The target is a J domain-containing protein from Pseudomonadota.

Target sequence: MQLKEVMSVDDLRKLGSVEIIKMELEKEISPLKIEASSYDEIFEIILKLRRNWVPFIRGPFISKQLEYAYYLTKLEGKQRTLALGVDERHYHDKQFAKRWYKKIANIVHPDKGGDNLAFTELRKLYDVMIEDDGAGND

Starting minibinder: SAFKKALKRFIDFAKGKESVTFDDIREFMSQFSPGIVKQLTEYIKSVAADMGFVVDPEQDTPENVFMVGYQLFKN

All structures and effects on binding here are computed predictions, not measurements.

## Variant 1

The binder mutations p.Met51Arg, p.Gln71Pro and p.Lys74Phe are together predicted to bind far worse. No reliable complex emerges, and they are dropped. Originally, Met51 hydrogen-bonds through backbone to target Lys48, while Gln71 and Lys74 meet target Val54. Arginine may repel the lysine and proline may distort helix 4, but neither is tested alone.

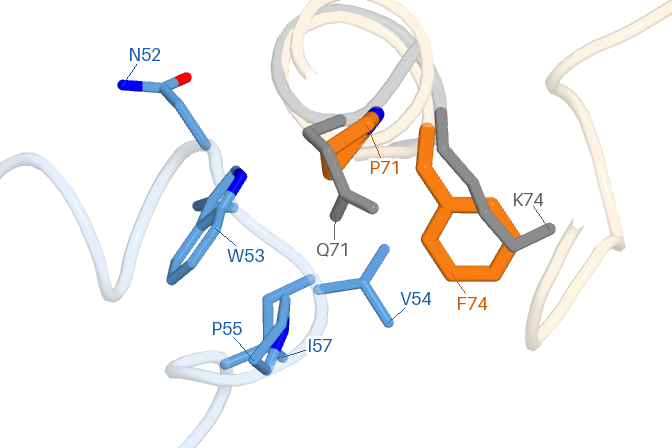
Mutations p.Gln71Pro and p.Lys74Phe near target Trp53 and Val54, with old side chains gray, new ones orange and target residues blue. The close-ups each come from a single predicted structure, whose polar contacts are dashed; the text counts only contacts that most of the models share.

## Variant 2

With p.Val68Glu, the design is predicted to bind far worse, so valine stays. From helix 4, it rests against target Pro31, Leu32 and Trp53. Glutamate yields no dependable placement, probably because burying a charge in this nonpolar patch is costly.

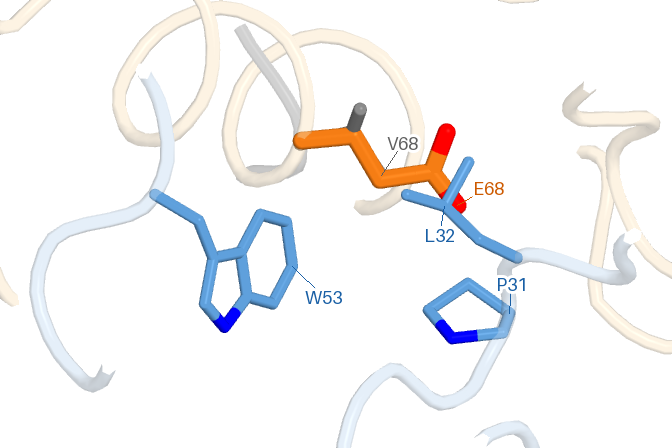
Mutation p.Val68Glu with target Pro31, Leu32 and Trp53.

## Variant 3

The p.Phe53Leu variant is predicted to bind better and becomes the running best. On the binder's strand, phenylalanine reaches target Ile29, Leu32, Ile34, Ile45 and Leu49; leucine keeps Leu32, Ile34 and Ile45. Binder Met51 loses its hydrogen bond but gains target Leu49, and binder Val54 gains target Glu35. The smaller hydrophobe may let its neighbours settle closer.

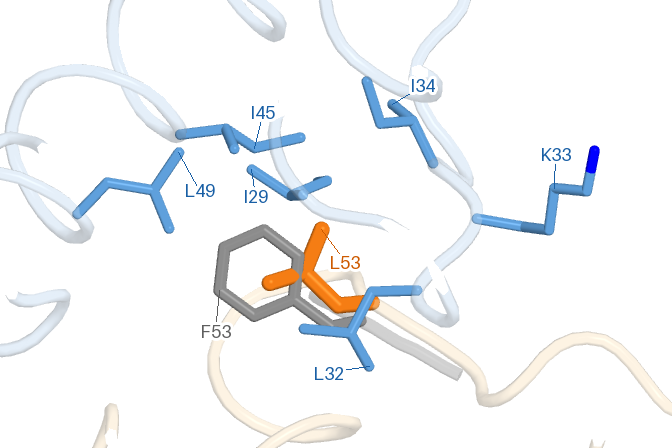
Mutation p.Phe53Leu among target Ile29, Leu32, Ile34, Ile45 and Leu49.

## Variant 4

Combining p.Met51Glu, p.Asn64Tyr and p.Asn75Ile gives a design predicted to bind far worse, and it is discarded. Its docking is uncertain. Beforehand, Met51 in helix 3 lies against target Lys48 and Leu49, Asn64 grazes target Pro31, and Asn75 meets target Ile57. Losing methionine's nonpolar surface is one possible cause.

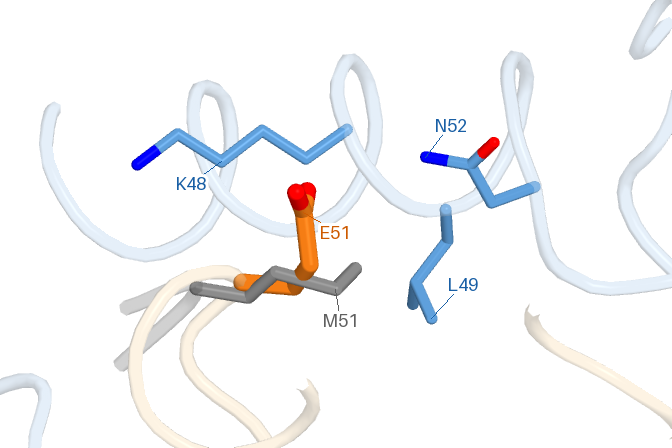
Mutation p.Met51Glu, overlaid on the earlier design's pose, beside target Lys48, Leu49 and Asn52.

## Variant 5

Together, p.Val54Ile and p.Val68Trp are predicted to bind better, and both enter the running best. Ile54 retains valine's backbone bond to target Lys33 and contact with target Glu35, though it stops leaning on Lys33. Trp68 keeps valine's nonpolar partners, reaches target Ile29 and hydrogen-bonds to its backbone, and adds a backbone-mediated bond with target Trp53. The broad indole plausibly fills this patch better, but the credit belongs to the pair.

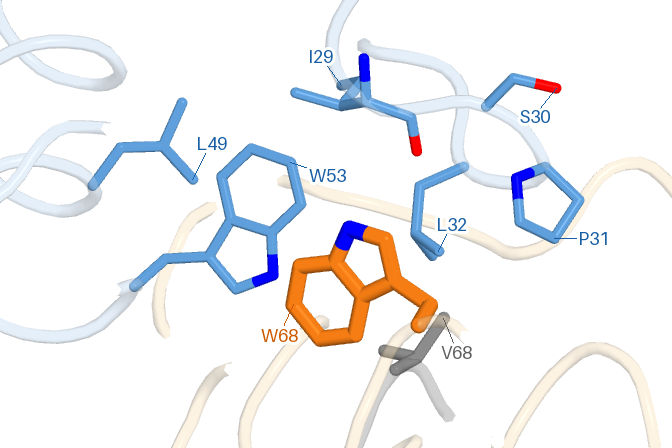
Mutation p.Val68Trp with target Ile29, Pro31, Leu32 and Trp53.

## Variant 6

The pair p.Ile54Thr and p.Trp68Val is predicted to bind worse and is not kept. Thr54 preserves the backbone bond to target Lys33 but lets go of target Glu35. Val68 gives up target Ile29 and tryptophan's hydrogen bonds. Reduced nonpolar coverage at either position could be responsible.

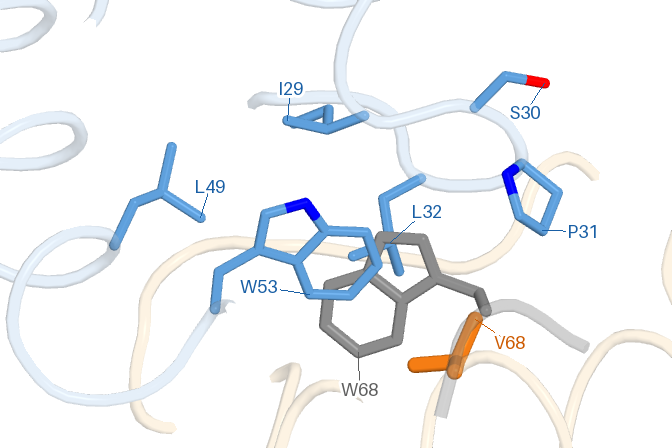
Mutation p.Trp68Val with target Ile29, Pro31, Leu32 and Trp53.

## Variant 7

With p.Ala48Tyr and p.Gln71Ile, the binder is predicted to bind far worse; neither is retained. The model cannot place it convincingly. In the running best, Ala48 skims target Leu32, while Gln71 lies along target Trp53 and Pro55 and pairs backbones with target Val54. Tyrosine may overcrowd its site, or branched isoleucine may unsettle the helix end.

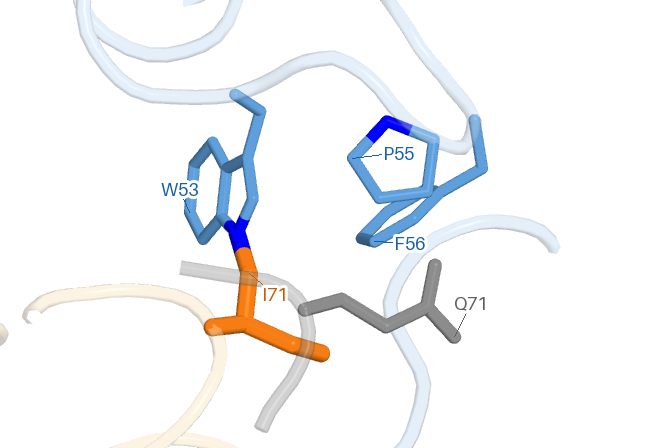
Mutation p.Gln71Ile near target Trp53, Pro55 and Phe56.

## Variant 8

The helix 4 mutations p.Trp68Tyr and p.Gln71Glu are predicted to bind far worse and are set aside. No trustworthy arrangement remains to inspect. Tyrosine may not reproduce the indole's hydrogen bond to target Ile29, and glutamate brings charge beside target Trp53 and Pro55. Either could contribute.

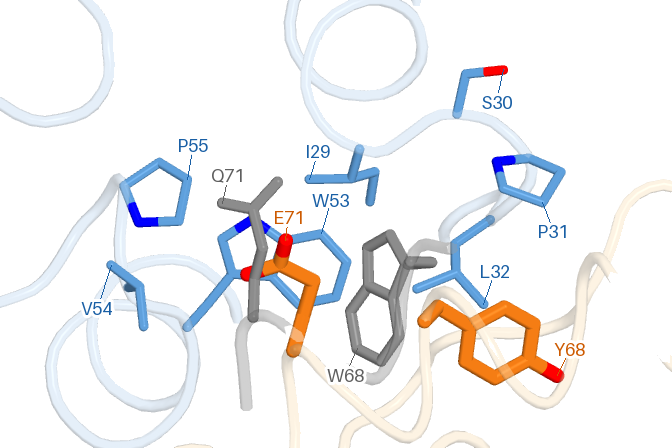
Mutations p.Trp68Tyr and p.Gln71Glu with target Ile29, Pro31, Trp53 and Pro55.

## Variant 9

A design carrying p.Met29Gln, p.Gln31Glu and p.Phe73Leu is predicted to bind about as well, leaving the running best unchanged. Binder positions 29 and 31, in helix 2, make no lasting target contact before or after. Unlike phenylalanine, Leu73 in the terminal loop pairs backbones with target Asn52 and nestles against target Asn52, Val54 and Ile57. Binder Lys74 loses target Val54, perhaps offsetting the gain.

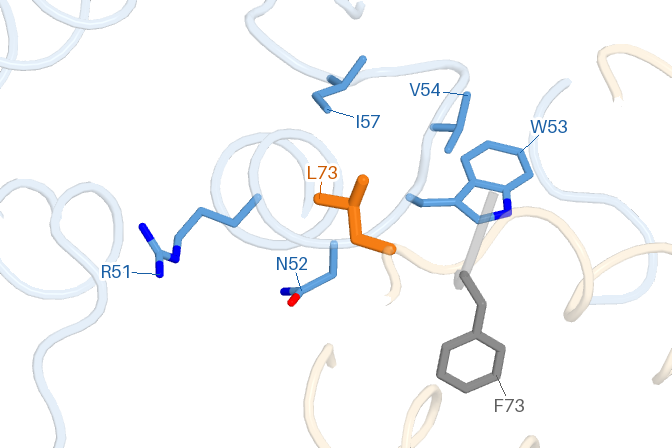
Mutation p.Phe73Leu with target Asn52, Val54 and Ile57.

## Variant 10

The loop mutations p.Asp56Glu and p.Leu72Ala are predicted to bind far worse and are dropped. Glu56 still touches target Lys33 but loses aspartate's salt bridge to it and the backbone bond to target Pro31. Ala72 only brushes target Asn52 and Trp53, where leucine sat snugly. Binder Trp68 also loses its bond to target Ile29, suggesting the disturbance spreads.

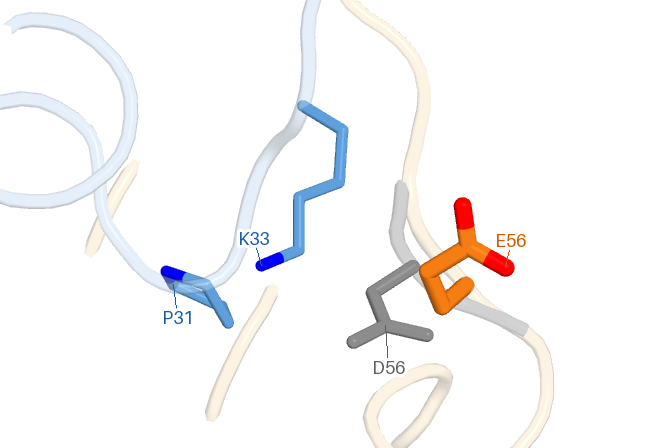
Mutation p.Asp56Glu beside target Pro31 and Lys33.

## Variant 11

With p.Thr21Asp, p.Met29Gln and p.Phe73Leu, the design is predicted to bind better and takes over as the running best. Leu73 again engages target Asn52, Val54 and Ile57, while binder Asp56 loses its salt bridge and binder Lys74 its contact with target Val54. This differs from variant 9 only at binder positions 21 and 31. Neither touches the target consistently, so contacts do not explain the difference.

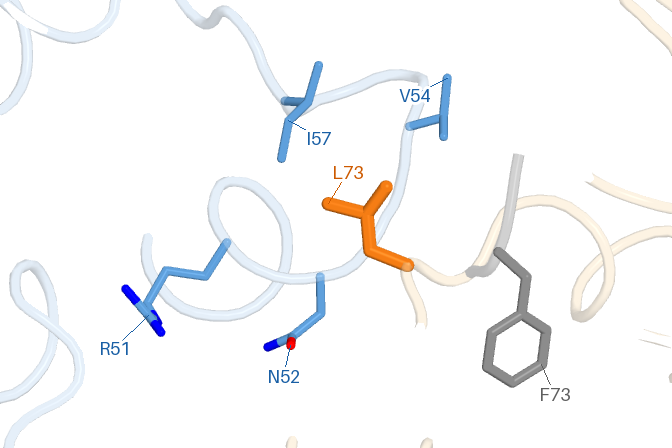
Mutation p.Phe73Leu with target Arg51, Asn52, Val54 and Ile57.

## Variant 12

The set p.Ala48Gly, p.Gly52Met and p.Leu53Gly is predicted to bind far worse and is rejected. Its position on the target is unresolved. Beforehand, Gly52 pairs backbones with target Glu35, and Leu53 lies among target Ile29, Leu32 and Ile34. The mutations remove that hydrophobic anchor, may loosen helix 3, and could strain the turn into the strand.

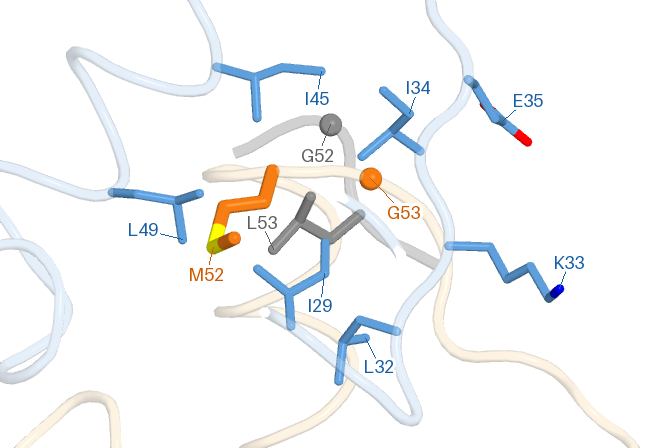
Mutations p.Gly52Met and p.Leu53Gly, overlaid on the earlier design's pose, near target Ile29, Leu32, Ile34 and Glu35.

## Variant 13

Pairing p.Leu53Phe with p.Gln59Leu gives a variant predicted to bind far worse, which is not adopted. Phe53 adds target Ile45 and Leu49 to leucine's contacts, Leu59 meets target Pro31 as glutamine does, and binder Ile54 loses target Glu35. These shifts hardly explain so large a drop, although its direction agrees with variant 3's preference for leucine.

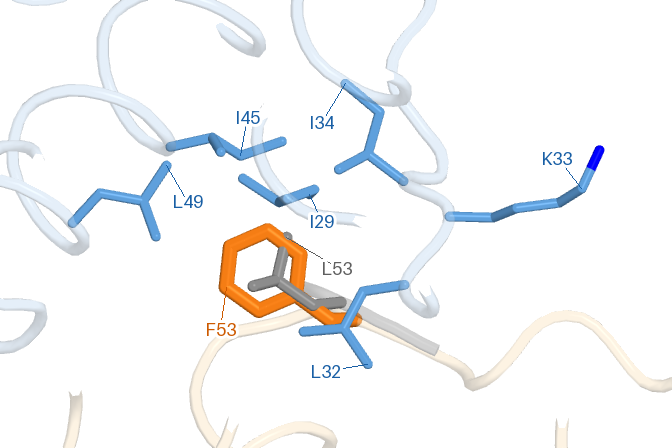
Mutation p.Leu53Phe among target Ile29, Leu32, Ile34, Ile45 and Leu49.

## Variant 14

Introducing p.Met51Leu, p.Gln71Phe and p.Leu72Val leaves the design predicted to bind far worse, and none is kept. No credible complex forms. In the running best, Met51 spans target Lys48, Leu49 and Asn52, while Gln71 and, lightly, Leu72 flank target Trp53. All the replacements are hydrophobic, so shape may matter as much as nonpolar character.

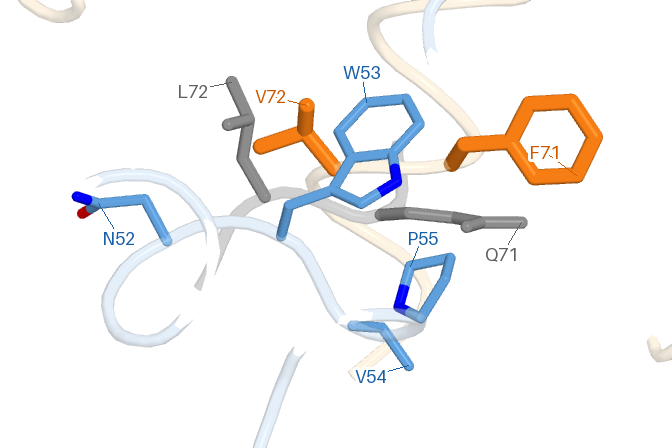
Mutations p.Gln71Phe and p.Leu72Val near target Asn52, Trp53, Val54 and Pro55.

## Variant 15

The combination of p.Leu53Phe and p.Leu72Asp is predicted to bind far worse and is discarded. The binder finds no well-defined seat. Phenylalanine adds bulk near target Leu32 and Ile34, and aspartate places charge near target Trp53; this variant cannot separate their effects.

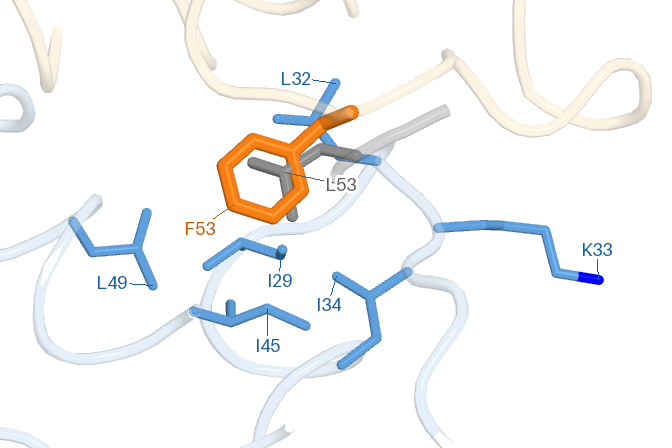
Mutation p.Leu53Phe with target Ile29, Leu32 and Ile34.

## Variant 16

Alone, p.Leu72Asp is predicted to bind far worse, so leucine stays. Docking is again unreliable, making this mutation sufficient to account for variant 15. Leu72 only grazes target Asn52 and Trp53, so the cost may come from shielding a charge from water or disrupting the binder's own packing.

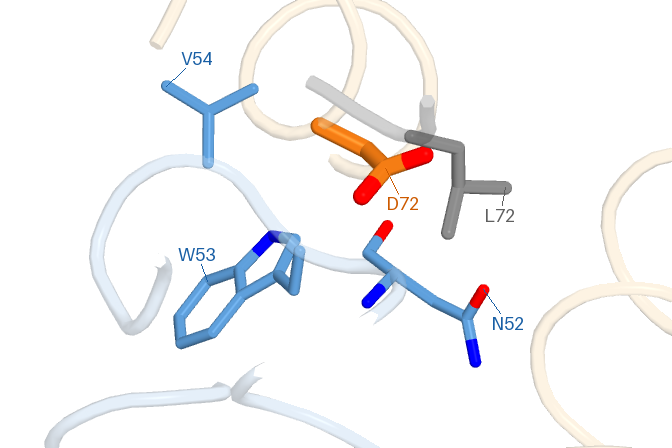
Mutation p.Leu72Asp near target Asn52, Trp53 and Val54.

## What the predictions favor

Variant 11 is the overall best, predicted to bind far better than the start, with a confidently modelled interface. It carries p.Thr21Asp, p.Met29Gln, p.Phe53Leu, p.Val54Ile, p.Val68Trp and p.Phe73Leu.

Final sequence: SAFKKALKRFIDFAKGKESVDFDDIREFQSQFSPGIVKQLTEYIKSVAADMGLIVDPEQDTPENVFMWGYQLLKN

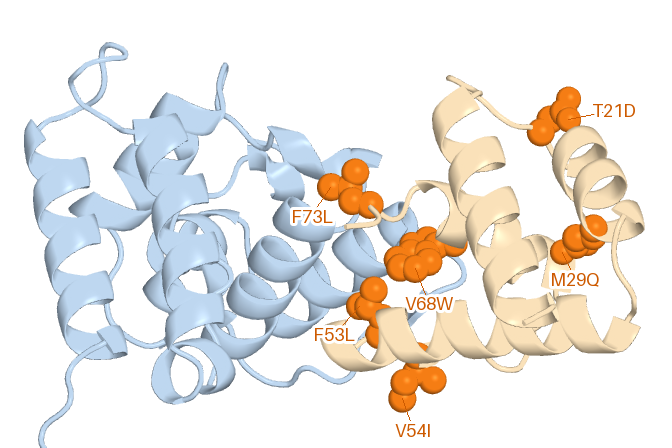
The final complex, with the target pale blue, the binder pale orange and side chains that differ from the start as orange spheres.

The predictions favor a binder that pairs backbones with the target's edge from Pro31 to Glu35, through binder Gly52, Ile54 and Asp56. Beside it, binder position 53 prefers leucine to phenylalanine against target Ile29, Leu32 and Ile34. Tryptophan at binder position 68, introduced alongside Ile54, supplies a broad nonpolar face and a hydrogen-bond donor between target Ile29 and Trp53.

At the margins, the favored design keeps flexible Met51 against target Lys48 and Leu49, Gln71 beside target Trp53 and Pro55, and Leu73 against target Val54 and Ile57. Support for these choices comes only from combined mutations.

The clearest things to avoid are glutamate at binder position 68 and aspartate at 72, each predicted to be very damaging alone. Added contacts are not enough by themselves: this surface appears to want well-fitted nonpolar side chains around intact backbone pairing.